Engineer: The target is an archaeal ArsR family transcriptional regulator.

Target sequence: MKKLTVPVLDEKDKEFVETLVNVGLKRNVAKTLVYLANVDETISRDIELGADLRQPEVSIVMRELRDQGWVEEREIKKEGKGRPLKCYKLATSITDIISMLEERKKEEAAVHLENIQKLRNLSDKLK

Starting minibinder: SEEDEEEDQEILRLIRENIEELQRLIREGAPEELIQQTIRLIKLLIFIYKLRIIRQRFRRRQQ

This is the structural model for those sequences.
Amino acid sequence: MKKLTVPVLDEKDKEFVETLVNVGLKRNVAKTLVYLANVDETISRDIELGADLRQPEVSIVMRELRDQGWVEEREIKKEGKGRPLKCYKLATSITDIISMLEERKKEEAAVHLENIQKLRNLSDKLK
Amino acid sequence: SEEDEEEDQEILRLIRENIEELQRLIREGAPEELIQQTIRLIKLLIFIYKLRIIRQRFRRRQQ
Repeated sequence: MKKLTVPVLDEKDKEFVETLVNVGLKRNVAKTLVYLANVDETISRDIELGADLRQPEVSIVMRELRDQGWVEEREIKKEGKGRPLKCYKLATSITDIISMLEERKKEEAAVHLENIQKLRNLSDKLK
Repeated sequence: SEEDEEEDQEILRLIRENIEELQRLIREGAPEELIQQTIRLIKLLIFIYKLRIIRQRFRRRQQ
């Protein structure tokens, strides 16, 4: 099962993948996000080729992206009599995804700051 | 932008301040949980800083 004319990640794309991995994204998620940023719409088989992932890995990543609300699905009719093909695209830009990750981490940091203040207050009272 | 630069510098300052605080807590034998929460905060601040730098790189590339 081969895909013709599917763009693959170039050297700049691979650098972006490593950058996303360095900030904590799973490698397969990072590869898929960078691939999705390079195309307008895609199908699962093209993700396998373009992001260099196996079918089970694509299934897991796409579920994660869907759960986050980061991809949109739509149906497109193909030649022939089969069922419509599902197409995927980013629901938001990569920069907006990064901003959402920053906001989530700021909220986590706020929780730890509160815990620090509580622990300091408890330590002072026991003295 | 100027606001981004100010926010980046504030995060770096918070990182430095919390590293100094961590060193003090260890020297003084503070409770282990307080030390661990301070470590987690430092890691999160560093992570936030990296995200901001990476977002700026993506913005330049996409233009």

Analyst: All structures and binding changes here are computed predictions, not measurements.

Engineer: The first round makes Arg40Gln and Lys50Gln in the binder. Arg40 rests against target His112, while Lys50 grazes target Val23. What's the verdict?

Analyst: Favourable: predicted binding improves, and this becomes the parent, the design later rounds build on. Gln40 keeps the histidine contact, and Gln50 meets target Thr19. Shedding positive charge may help, but neither substitution can be credited alone.

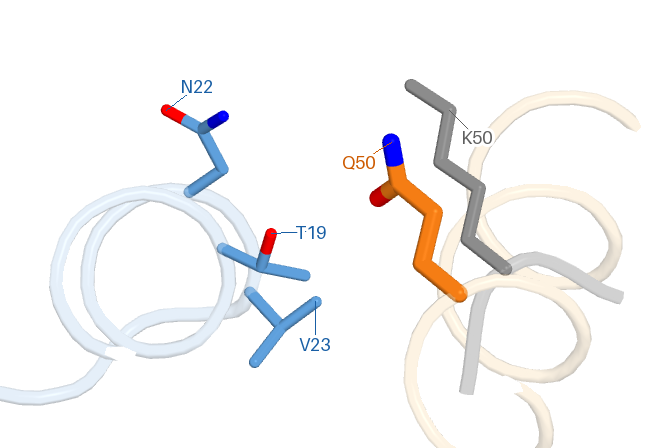
Lys50Gln near target Thr19, Asn22 and Val23, with the old side chain gray, the new one orange and target residues blue. Only one of the repeated predictions is pictured each time, with dashes for its possible hydrogen bonds; a bond that most other predictions lack is treated as absent in the text.

Engineer: Next come Leu44Tyr and Leu51Met. Leu44 touches target Glu108, Ala109 and His112; Leu51 sits among target Val23, Ile98, Leu101 and Glu102. The binding consequence, briefly?

Analyst: A steep predicted decline. No reliable pose emerges, so contacts can't explain it.

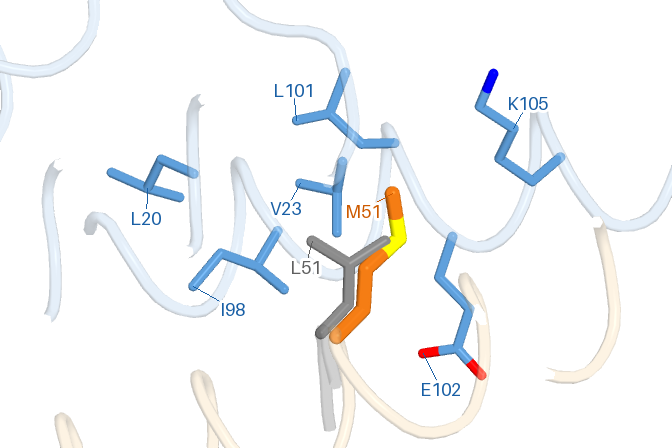
Leu51Met near target Val23, Ile98, Leu101 and Glu102.

Engineer: Binder Glu21 forms a salt bridge with target Arg120. Binder Arg55 touches the target's Thr95 and Ile98, hydrogen-bonds to its Ser99 and bridges to its Glu102. Would Glu21Leu with Arg55Ile hurt the grip?

Analyst: Yes, predicted binding weakens. Leu21 still touches Arg120, and Ile55 meets Thr95, Ile98 and Ser99, but both salt bridges and the hydrogen bond disappear. Either substitution could be responsible.

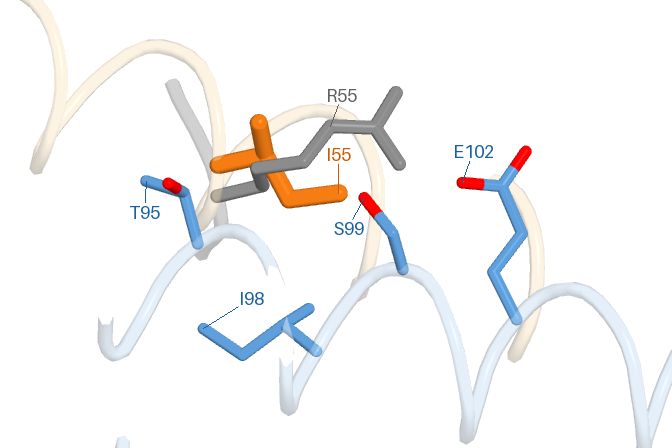
Arg55Ile near target Thr95, Ile98, Ser99 and Glu102.

Engineer: What's the verdict on Leu51Met with Gln62Leu? Leu51 occupies that largely hydrophobic patch, and Gln62 has no consistent partner.

Analyst: Unfavourable, with much weaker modelled binding. Met51 loses target Ile98 and gains target Lys105, while Leu62 brushes target Ala37 and Ile94. Both methionine variants fare badly, suggesting that a flexible, unbranched chain fits less well than leucine.

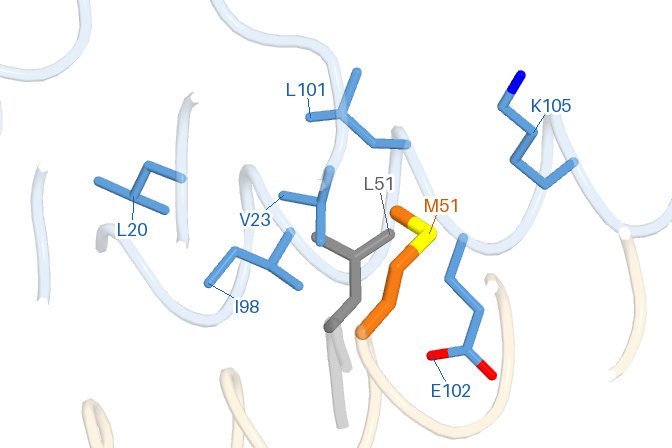
Leu51Met beside target Val23, Ile98, Leu101 and Lys105.

Engineer: Now Leu51Val, in the same patch, with Arg61Pro. Arg61 pairs with target Asp13 and leans on target Phe16. Sum up the effect.

Analyst: A large computed decline. Val51 no longer reaches target Ile98 or Leu101, and Pro61 makes no lasting contact. Valine probably underfills the patch, while proline removes a salt bridge and may disturb the helix.

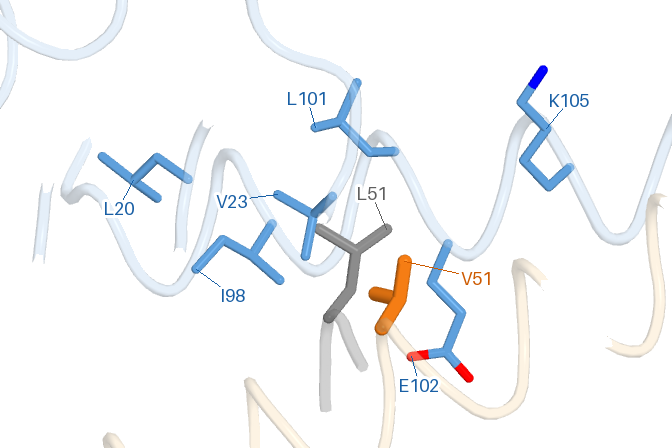
Leu51Val near target Val23, Ile98, Leu101 and Glu102.

Engineer: Would Arg55Leu alone hurt the grip? It replaces the arginine linked to target Ser99 and Glu102.

Analyst: Yes, binding is expected to weaken. Leu55 stays against target Thr95 and Ile98 but loses both polar links. A bulky hydrophobic group may sit poorly at this partly polar site.

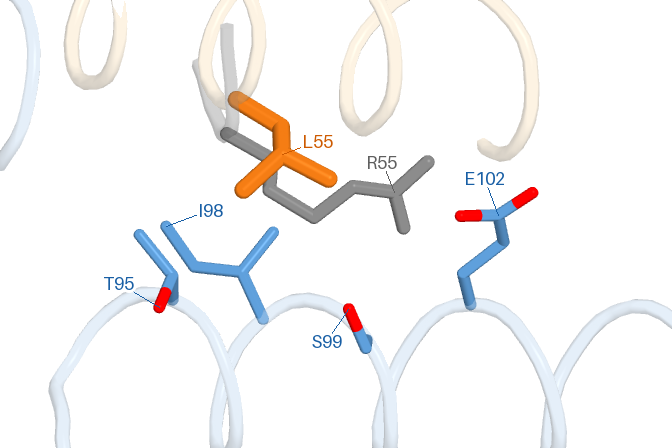
Arg55Leu beside target Thr95, Ile98, Ser99 and Glu102.

Engineer: Binder Phe47 touches target Val23 and Lys105, and binder Phe58 touches target Phe16, Ala37, Ile94 and Ile98. What's the verdict on Phe47Val with Phe58Ala?

Analyst: Neutral. Predicted binding is about the same, so the parent stays. Val47 keeps both partners, while Ala58 only skims the surface. Neither ring seems essential.

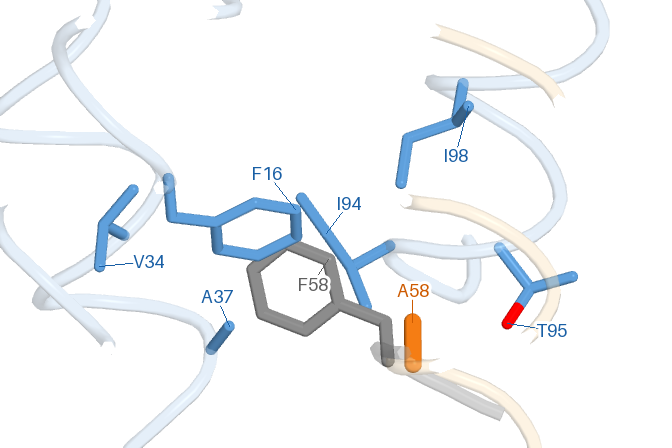
Phe58Ala near target Phe16, Ala37, Ile94 and Ile98.

Engineer: Arg55Ala shortens the side chain touching target Thr95, Ile98, Ser99 and Glu102. The predicted change?

Analyst: Negligible. The parent stays. Ala55 touches only Ile98, so arginine's polar links appear dispensable. Leucine's penalty therefore probably reflects awkward bulk more than lost bonds.

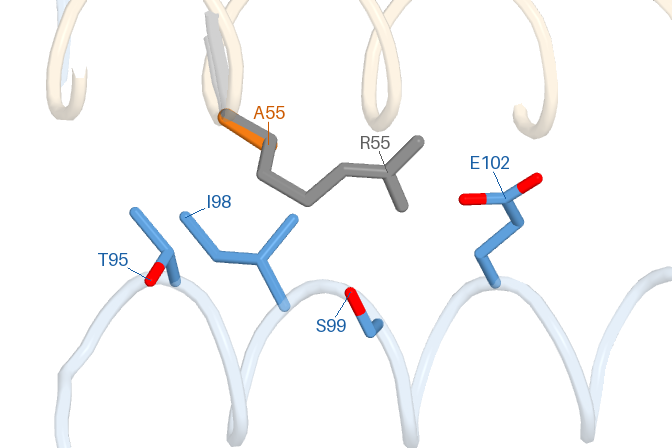
Arg55Ala near target Thr95, Ile98, Ser99 and Glu102.

Engineer: Would Glu33Ile with Leu51Trp hurt the grip? Glu33 lies against target Leu119, and Leu51 in the patch around target Val23 and Leu101.

Analyst: Yes, modelled binding weakens greatly. Ile33 keeps its partner, and Trp51 retains leucine's partners while adding target Leu20 and Leu25. More contact needn't mean better fit: the large ring may crowd the site, though its effect isn't isolated.

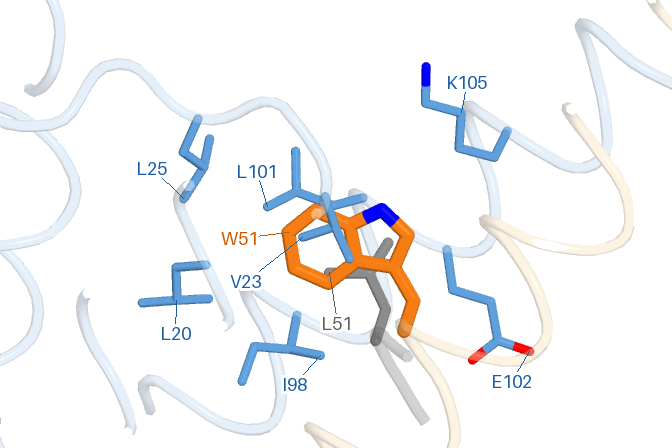
Leu51Trp near target Leu20, Val23, Leu25, Ile98 and Leu101.

Engineer: What's the verdict on Arg55His, where arginine reaches across target Thr95 and Ile98 to target Ser99 and Glu102?

Analyst: Unfavourable, with far weaker predicted binding. His55 touches Thr95 and Ile98 and hydrogen-bonds to the Thr95 backbone, but loses the other links. Since alanine is tolerated, the rigid ring may be hard to accommodate.

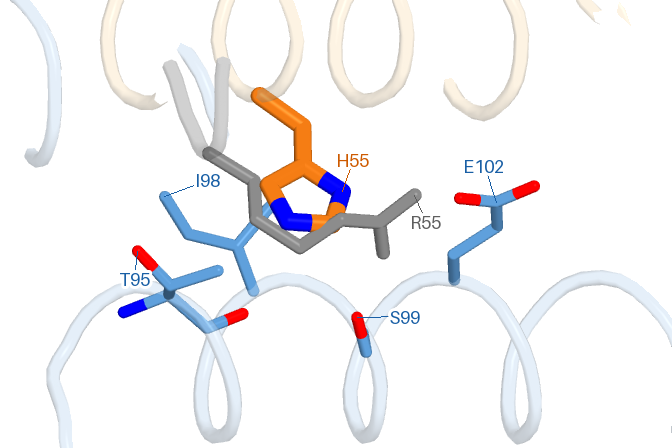
Arg55His beside target Thr95, Ile98, Ser99 and Glu102.

Engineer: Binder Leu34 nestles against target Ile116, Leu119 and Arg120, and binder Thr38 just reaches that isoleucine. Briefly, what do Leu34Ala and Thr38Lys do together?

Analyst: Computed binding drops sharply. Ala34 merely grazes Leu119, while Lys38 meets Ile116 and puts positive charge near Arg120. Lost hydrophobic packing and repulsion could both contribute.

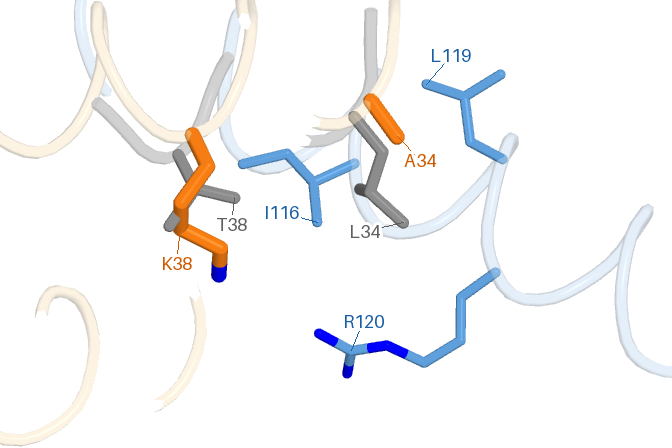
Leu34Ala and Thr38Lys near target Ile116, Leu119 and Arg120.

Engineer: Binder Ile54 contacts target Phe16, Thr19, Leu20 and Ile98. Would Ile54Leu hurt the grip?

Analyst: No, predicted binding improves, and Leu54 joins the two glutamines in a new parent. It keeps the same partners, while binder Leu41 gains target Leu113. Leucine branches farther from the backbone and favours helices, which may let it settle better on this hydrophobic surface.

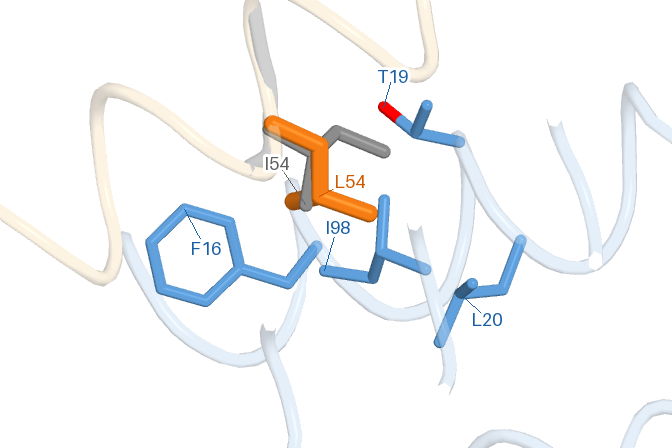
Ile54Leu near target Phe16, Thr19, Leu20 and Ile98.

Engineer: What's the verdict on Glu20Arg? Glu20, on the binder's first helix, has no persistent target contact.

Analyst: Neutral. Modelled binding hardly changes, and the parent stays. Arg20 finds no regular partner either, probably explaining why the charge reversal matters little.

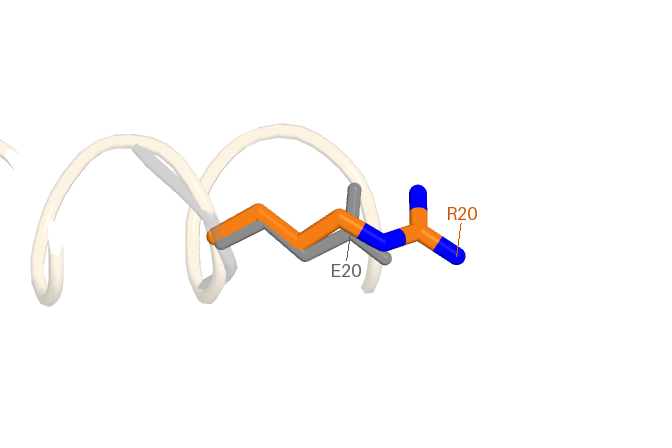
Glu20Arg, with no target residue close enough to be drawn.

Engineer: In this parent, Phe58 rests on target Phe16, Ile94 and Ile98. Describe the consequence of Phe58Asp briefly.

Analyst: A large predicted decline. There is no dependable pose to inspect. A short, charged side chain may be costly beside hydrophobic residues, and aspartate is also a poor helix former.

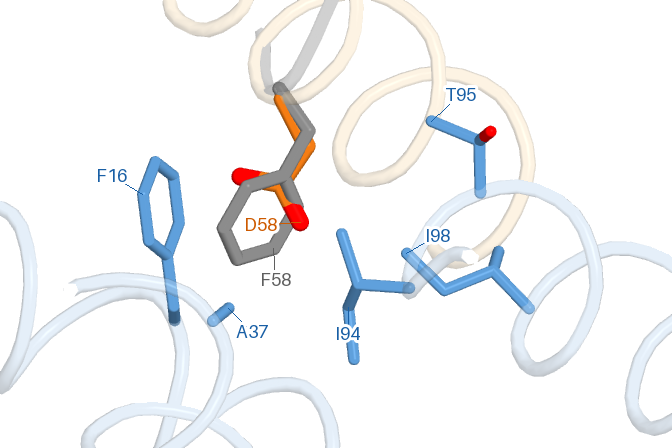
Phe58Asp laid onto the parent's pose, near target Phe16, Ile94 and Ile98.

Engineer: Would Leu44Tyr with Phe58Glu hurt the grip? Leu44 now touches target Lys105, Glu108, Ala109 and His112, and Phe58 has those same hydrophobic neighbours.

Analyst: No, binding is expected to hold roughly steady, so the parent stays. Tyr44 keeps leucine's partners, and Glu58 touches target Phe16, Ile94 and Thr95. Glutamate, longer and more helix-friendly than aspartate, may hold its charge clear. Tolerance of tyrosine here also casts suspicion on Leu51Met in their earlier pairing.

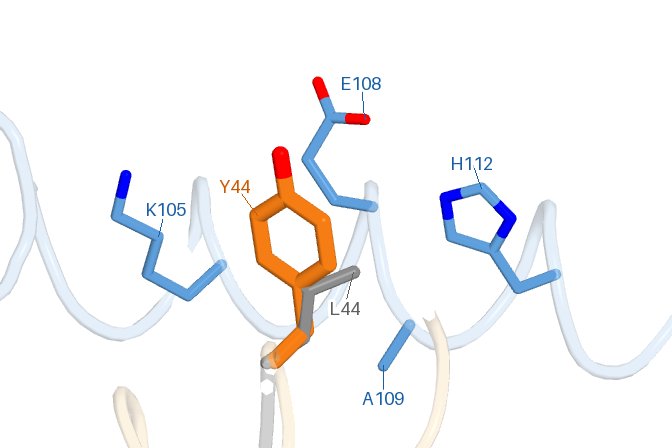
Leu44Tyr near target Lys105, Glu108, Ala109 and His112.

Engineer: What's the verdict on Glu21Arg with Leu44Phe? Glu21 bridges to target Arg120, and Leu44 lies along the target helix from Lys105 to His112.

Analyst: Neutral. Computed binding is about unchanged, and neither substitution is kept. Phe44 retains the same partners, while Arg21 trades the salt bridge for a nearby like charge. That bridge seems to matter little, unless the substitutions offset each other.

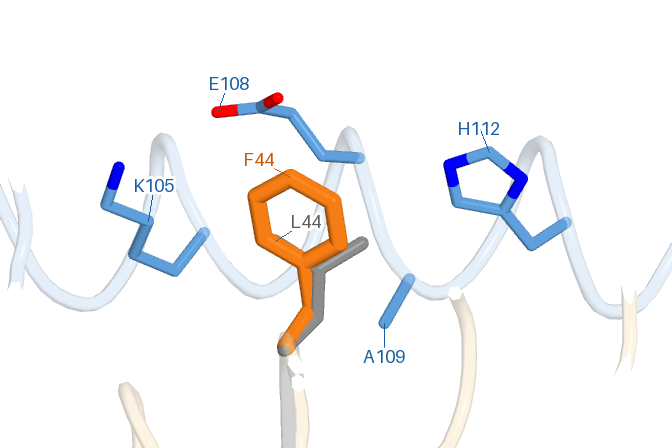
Leu44Phe beside target Lys105, Glu108, Ala109 and His112.

Engineer: Which design comes out best overall?

Analyst: The one carrying Arg40Gln, Lys50Gln and Ile54Leu, predicted to bind far better than the start.

Its sequence: SEEDEEEDQEILRLIRENIEELQRLIREGAPEELIQQTIQLIKLLIFIYQLRILRQRFRRRQQ

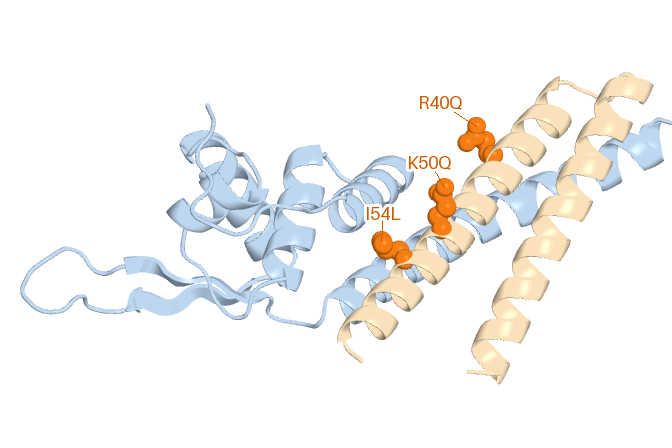
The final complex, with the target pale blue, the binder pale orange and side chains that differ from the start as orange spheres.

Engineer: What does this target want from a binder?

Analyst: The predictions favour a helix presenting well-fitted aliphatic side chains. Leucine is preferred at binder position 54, against target Phe16, Thr19, Leu20 and Ile98. It also appears important at 51, against target Val23, Ile98 and Leu101, and at 34, against target Ile116 and Leu119, though that evidence comes from paired substitutions. Glutamines at 40 and 50 are favoured together. Binder Leu41 and Ile48 add packing, and binder Gln37, Arg52 and Arg57 add polar links, but none of these is varied.

Binder position 55 suits arginine or alanine. In paired substitutions, 44 accepts aromatic rings, 47 valine, and 58 alanine or glutamate. The predictions argue against leucine or histidine at 55, possibly isoleucine there too, and aspartate at 58. With less certainty about individual blame, they also discourage methionine, valine or tryptophan at 51, proline at 61, and shrinking 34 while placing lysine at 38, near target Arg120.